# Fitting a nanobody to the strands and loop of GldH

A glycine, with no side chain to shield its backbone, sits in a loop beside several strands of our target, the gliding motility lipoprotein GldH from Bacteroidales. All structures and binding outcomes here are computed rather than measured.

Target sequence: MKRMVSMKLRTTLLTGLTVILFAACDGRVVYDENKKVDSEKWDMNDKLFYEVDIRDTAAKYKVAVNVRNSTDYPYSNVYFFMNTILPDGSLTRRDTIECYLAYPDGTWKGKGSSKIKDNRFWIAKNVRFEQKGRYVFELYQATSDTLLKGIMDVGLHIEYQN

Starting nanobody: QVQLQESGGGLVQAGGSLRLSCAASGSISDFWLVGWYRQAPGKQRELVAHSIYDILASYADSVKGRFTISRDNAKNTVYLQMNSLKPEDTAVYYCNAKRVGDSGGRLDYWGQGTQVTVSS

Predicted complex (target, then binder):
């Protein structure tokens, strides 16, 4: 598994004729959705789901996990489990994802205020999706804590590679 | 171990409706896939409908617009609403559910089947 810290790219939706031109410029981003979790007690059984429509099976993609953490988060890293459910209903092998939120000296890697940090972790590059259709990505925390404190939002980001 | 039991099958006139139920003996909330298959005599078992958690339903082309899958996790029950039934829908209908076991193995559960007969 490949880990990278990267800046999140998010595009605001605009309406009318100008939206068509901005949508064409937005063609690199396939999916970007962030979901709030209970920052006081994210239960290890509380799964997050991301439904992604993949239309181009010949293209290459890169995938990131976005993490917003409180500076009250007690660890330097966070673990996630991720499963992918293919359009045909088959379930992939479970991936373990380790994201480092802090450097070894304890300083936070993420950007933001003194209390809230935003991170983007590239977890896969040069990926093809071999089935056309709707994929469901299932993601949940995999730390030693049954109830995890200090994670505020977790997102999935998918864009075309190159 | 989870047991699945179908009900609601029977004899119905073409154009009619039936609702199949599949009662599970345990929780289905952690099953990534629940679904219905059917098999007519002498034919291969075929997919009718899937439900991926509560998120996404998909259907065989032959039943799109006529059949609706749903699940009620609180009641541990999966449903198939079948409308505008045709003689070609005559088959034994099987409930299916899939989850990952505690050791990581894929567990695949099937019901006993319920007969649906659509008369012309």
């Amino acid at each position: 598994m490949k880990r990278m810290v990267s800046m999140k790219l998010r595009t605001t939706l605009l309406t009318g004729l100008t939206v068509i031109l901005f949508a064409a410029c937005d063609g690199r981003v396939v999916y970007d959705e962030n979901k709030k979790v209970d920052s006081e007690k994210w239960d290890m059984n509380d799964k997050l789901f991301y439904e992604v429509d993949i239309r181009d099976t010949a293209a290459k993609y890169k995938v990131a996990v976005n993490v917003r953490n409180s500076t009250d988060y007690p660890y330097s890293n966070v673990y996630f489990f991720m499963n992918t459910i293919l359009p045909d209903g088959s379930l992939t092998r479970r991936d373990t994802i380790e994201c480092y939120l802090a450097y070894p000296d304890g300083t936070w890697k993420g950007k933001g205020s003194s209390k809230i940090k935003d991170n983007r972790f590239w977890i896969a590059k040069n990926v093809r999706f071999e089935q056309k259709g709707r994929y469901v990505f299932e993601l949940y925390q995999a730390t030693s804590d049954t109830l995890l404190k200090g994670i505020m939002d977790v997102g999935l980001h998918i864009e075309y590679q190159n | 171990q989870v047991q699945l039991q179908e009900s609601g099958g029977g004899l119905v006139q073409a154009g009619g409706s039936l609702r199949l139920s599949c009662a599970a003996s345990g929780s289905i909330s952690d099953f990534w896939l629940v679904g219905w298959y059917r098999q007519a005599p002498g034919k291969q078992r075929e997919l009718v409908a899937h439900s991926i958690y509560d998120i996404l339903a998909s259907y065989a082309d032959s039943v799109k617009g006529r059949f609706t899958i749903s699940r009620d996790n609180a009641k541990n029950t999966v449903y198939l609403q079948m409308n505008s039934l045709k003689p070609e829908d005559t088959a034994v209908y099987y409930c299916n559910a899939k989850r990952v076991g505690d050791s990581g193995g894929r567990l695949d559960y099937w019901g006993q089947g319920t007969q649906v007969t659509v008369s012309s």

Numbering is sequential along each chain, and residues belong to the nanobody unless marked as the target's.

At the start, W32 in CDR1 rests on target I85 and L91 and hydrogen-bonds to the backbone of that glycine, target G89. In CDR2, I52, Y53, I55 and L56 cover the strands. Each mutant is made from the baseline, the best design so far, and compared with it.

## Around CDR2 and the target's strands

Problem: What is the expected affinity change for the S58→N mutant?

Solution: An increase is predicted. S58 in CDR2 has no stable partner, whereas asparagine hydrogen-bonds to target R134. Its longer side chain probably brings an acceptor oxygen within reach of the arginine. N58 joins the baseline.

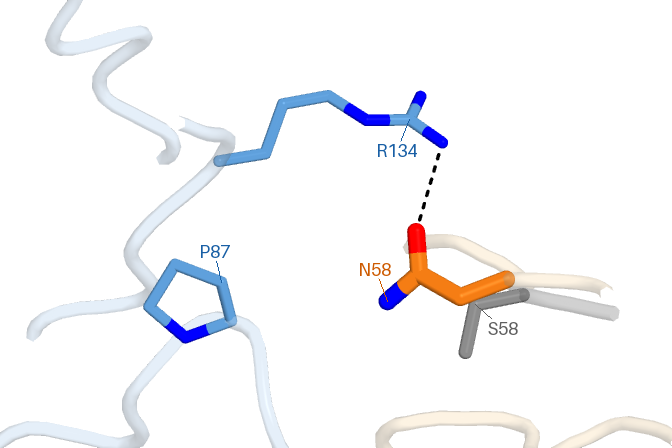
S58→N near target P87 and R134, with the old side chain gray, the new one orange and target residues blue. These views use one predicted model apiece and draw its polar contacts as dashes; the text counts only contacts that most of the models share.

Problem: Is the L56→W mutant predicted to bind worse than the baseline?

Solution: Yes, far worse. L56 in CDR2 lies against target E51, R134 and V136, while tryptophan touches only R134. The double ring may be too bulky to settle here. Leucine stays.

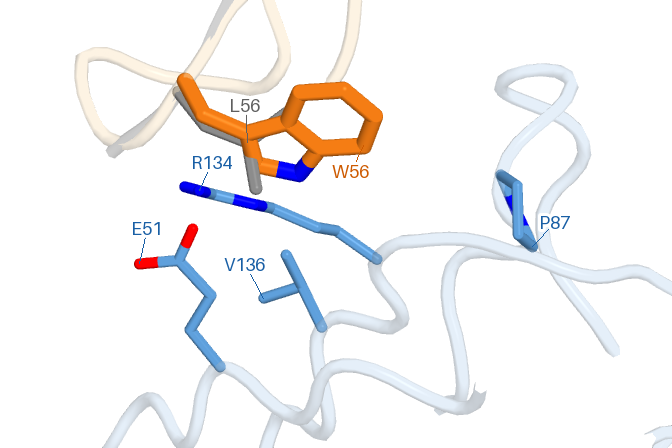
L56→W beside target E51, P87, R134 and V136.

Problem: Do L33→Q and I52→G together improve recognition of the target?

Solution: No, predicted recognition worsens greatly, and the mutant cannot be placed reliably. In the baseline, L33 in CDR1 touches target G89, and I52 covers target I85 and V136. Glycine would remove that hydrophobic cover and glutamine adds polarity, but either change could be responsible. Neither is kept.

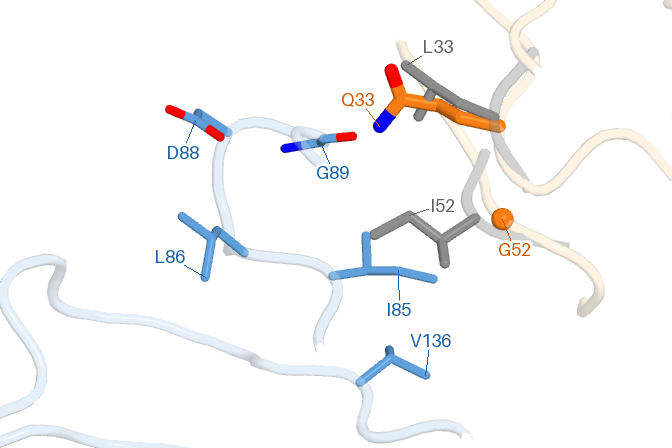
L33→Q and I52→G laid onto the baseline pose, near target I85, D88, G89 and V136.

Problem: Can L56→H be regarded as beneficial for engaging the target?

Solution: No, it is predicted to be inconsequential, and leucine remains. Like tryptophan, histidine keeps target R134 and loses target E51 and V136. Those losses alone therefore seem tolerable, which points to size as tryptophan's difficulty.

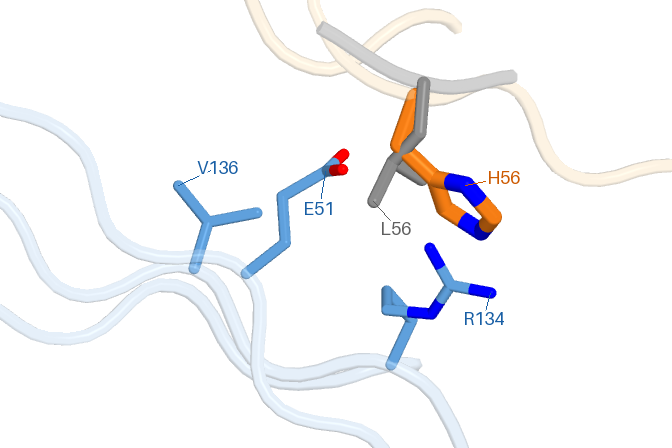
L56→H beside target E51, R134 and V136.

Problem: What does N58→P do to affinity?

Solution: It sharply lowers predicted affinity, leaving no trustworthy model of the complex. Proline cannot reproduce asparagine's hydrogen bond to target R134. Serine also lacks that bond yet supports a complex, so proline's ring probably strains the backbone as well. N58 stays.

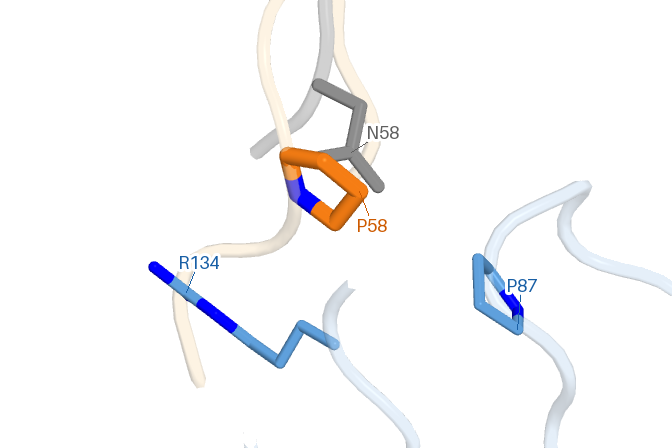
N58→P near target P87 and R134.

Problem: Is Y53→V a gain-of-affinity change?

Solution: No, it greatly reduces predicted affinity. Y53 lies against target F49, I85 and E138 and hydrogen-bonds to that glutamate. Valine reaches only target F49, suggesting that the long ring and its hydroxyl matter. Tyrosine is retained.

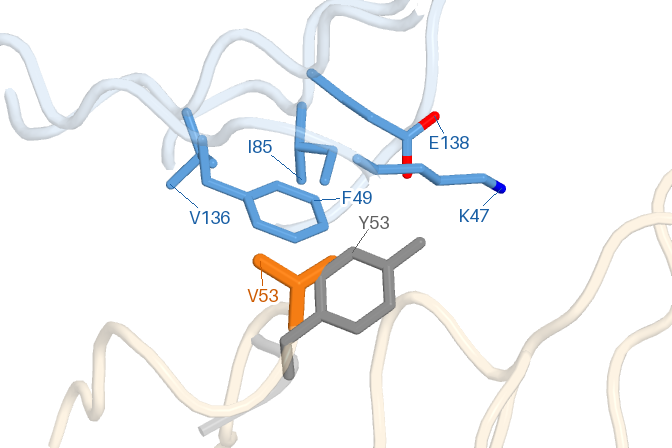
Y53→V among target K47, F49, I85, V136 and E138.

## CDR1, where strand meets loop

Problem: What affinity change is expected for W32→V?

Solution: A predicted increase. Valine keeps contact with target L91 but gives up target I85 and the hydrogen bond to target G89. The nanobody shifts: L33 moves from target G89 onto I85, and framework Y37 hydrogen-bonds to the backbone of target D88 and G89. Meanwhile H50 leaves target D88, and Y53 leaves target I85. The smaller side chain seems to permit a better overall seating. V32 is carried forward.

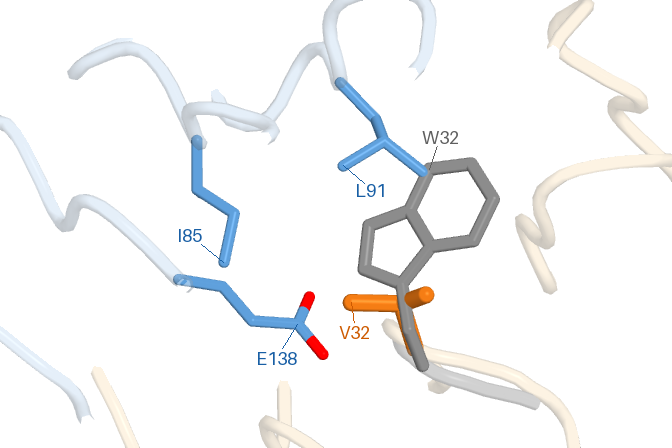
W32→V near target I85, L91 and E138, with the old binder laid onto the new pose.

Problem: Is the L33→E mutant expected to bind worse than the baseline?

Solution: Yes, much worse, and no dependable placement emerges. L33 now rests on target I85, and burying a carboxylate against that hydrophobic side chain would probably be costly. Leucine stays.

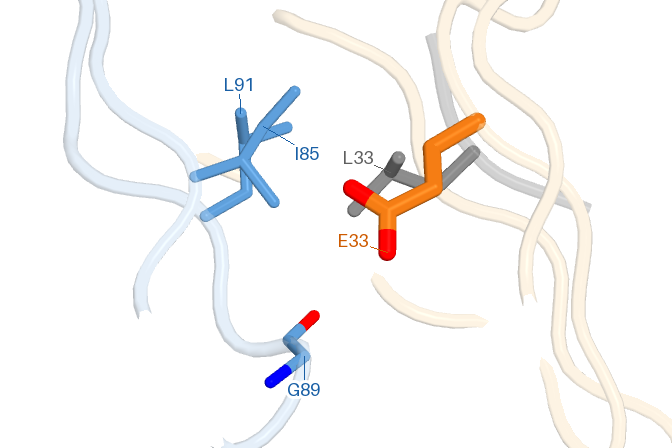
L33→E laid onto the baseline pose, near target I85, G89 and L91.

## CDR2 and CDR3

Problem: Do Y53→H and K98→R confer improved recognition?

Solution: No, predicted recognition is far worse, and the mutant's position is uncertain. In the baseline, Y53 touches target K47 and F49 and hydrogen-bonds to target E138, while K98 in CDR3 leans on target L91. Histidine may fall short of the glutamate, or arginine may fit poorly against the leucine. The effects cannot be separated, and both changes are dropped.

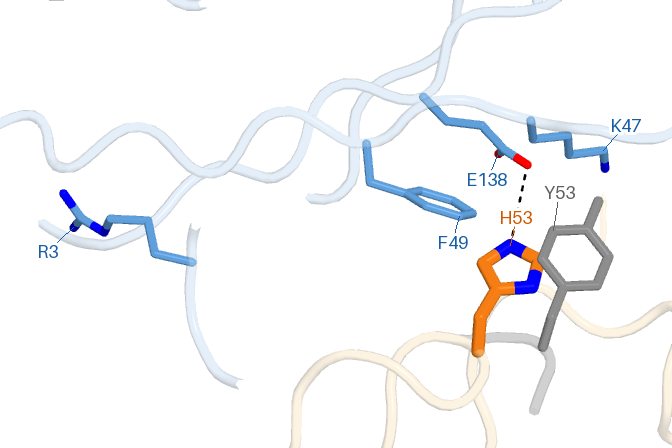
Y53→H near target R3, K47, F49 and E138.

Problem: Can D54→G be considered beneficial for engagement?

Solution: No, it is predicted to be detrimental. Neither residue at this CDR2 position touches the target consistently, and the A57 backbone even gains a hydrogen bond to target R134. The contacts do not explain the decline, though glycine might loosen the loop. D54 remains.

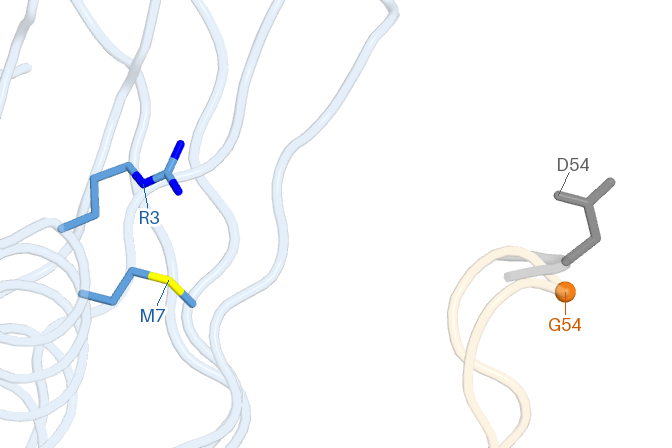
D54→G near target R3 and M7.

Problem: What does G104→A do to affinity?

Solution: It lowers predicted affinity. G104 in CDR3 hydrogen-bonds backbone to backbone with target R94, and alanine loses this link. Also lost are the bonds from the D102 backbone to target R94 and from Y37 to target D88, along with R106's contact with target L91, although V100 gains target N83. The added methyl may disfavor the loop shape needed for pairing. Glycine stays.

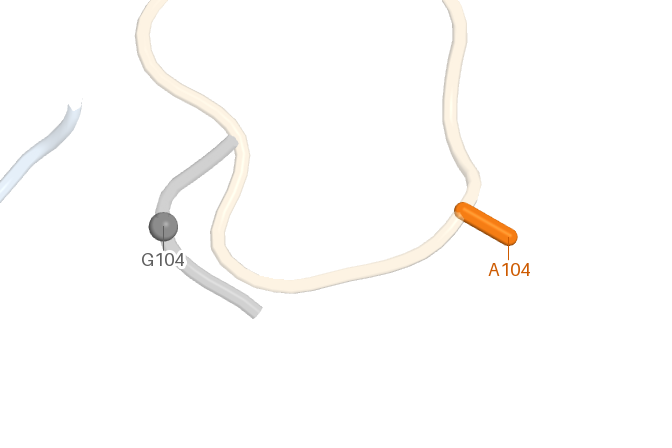
G104→A with the old binder laid onto the new pose and no target residue close enough to draw.

## Across the strands and loop

Problem: Do H50→Q and I55→V together bring a gain of affinity?

Solution: Yes, predicted affinity improves. Like histidine, Q50 in CDR2 touches target G89, but its flexible amide also hydrogen-bonds to that backbone. V55 preserves isoleucine's contact with target F49. The A57 backbone gains a bond to target R134, and N58 recovers its own, which has lapsed in the baseline. These bonds plausibly help, but neither change can be credited alone. Both join the baseline.

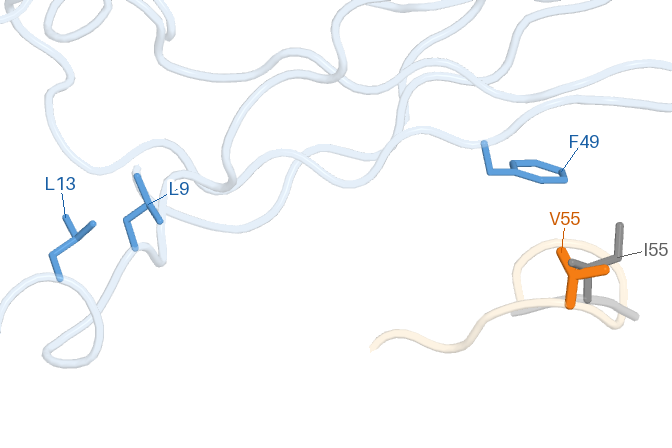
I55→V near target L9, L13 and F49.

Problem: What is the expected affinity change for L33→M?

Solution: A decrease is predicted. Methionine keeps leucine's contact with target I85 and adds target L91, so lost contacts cannot account for it. Compact, branched leucine may fit better than a more flexible chain. L33 is retained.

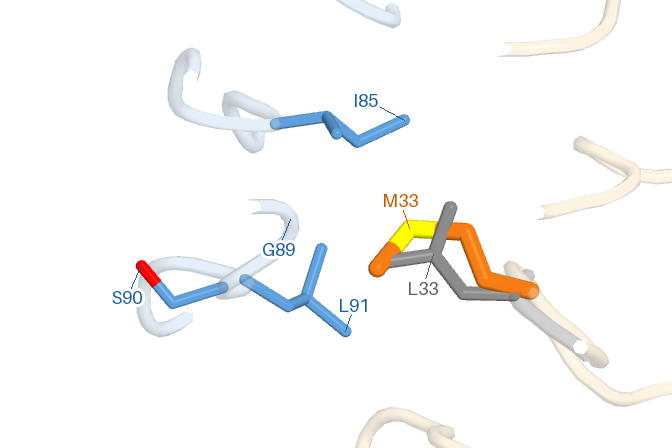
L33→M beside target I85, G89, S90 and L91.

Problem: Is the mutant with Y53→L and S103→G predicted to bind worse than the baseline?

Solution: Yes, far worse. Leucine still touches target K47 and F49 but loses both packing and hydrogen bonding with target E138. In CDR3, S103 only grazes target R93 and R94, whereas G103 bonds through its backbone to target R93. Losing the glutamate is the likelier cause, given Y53→V, though this pair cannot prove it. Neither change is kept.

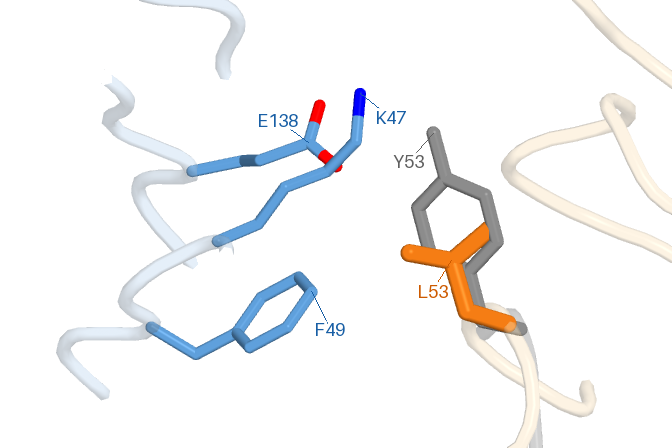
Y53→L beside target K47, F49 and E138.

Problem: Does D108→E improve recognition of the target?

Solution: No, predicted recognition is essentially unaffected. Neither acid at this CDR3 position makes lasting contact, and the charge is conserved, which may explain the tolerance. K98 gains a hydrogen bond to the backbone of target G89 without evident benefit. D108 stays.

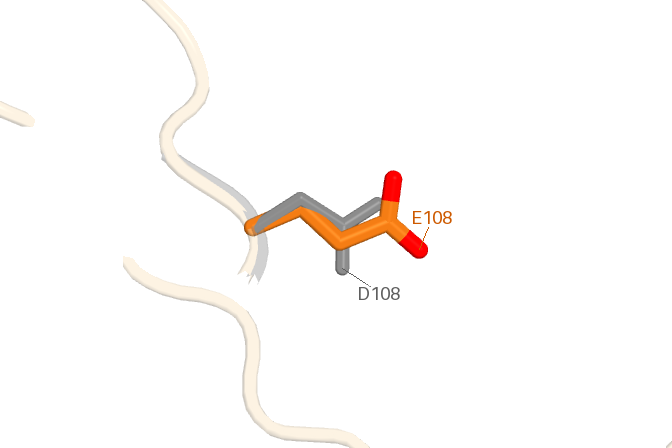
D108→E, with no target residue close enough to draw.

## The whole interface

The best design carries W32→V, H50→Q, I55→V and S58→N. Its interface is confidently modelled, and it is predicted to bind far better than the starting nanobody.

Final sequence: QVQLQESGGGLVQAGGSLRLSCAASGSISDFVLVGWYRQAPGKQRELVAQSIYDVLANYADSVKGRFTISRDNAKNTVYLQMNSLKPEDTAVYYCNAKRVGDSGGRLDYWGQGTQVTVSS

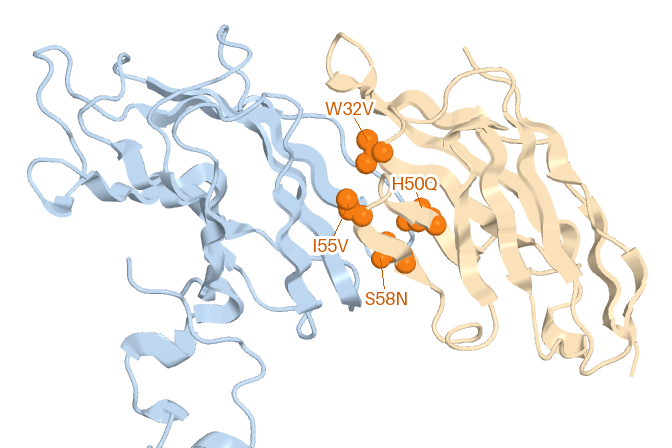
The final complex, with the target pale blue, the binder pale orange and side chains that differ from the start as orange spheres.

On the strands, the predictions favor tyrosine at binder position 53, spanning target K47 and F49 and hydrogen-bonding to target E138. Aliphatic I52, V55 and L56 gather around target F49, with histidine tolerated at 56. Asparagine at 58 and the A57 backbone offer hydrogen-bond acceptors to target R134.

Where strand meets loop, they favor small, branched V32 and hydrophobic L33 against target I85, with V32 also touching target L91. Along the loop, Y37 and Q50 bond to the backbone of target G89, while glycine at 104 pairs CDR3 with target R94.

The predictions argue against shortening Y53, placing tryptophan at 56 or proline at 58, and putting glutamate or methionine at 33. They also disfavor glycine at 54 and alanine at 104, which suggests that this target rewards the shape of the binder's loops as well as their side chains.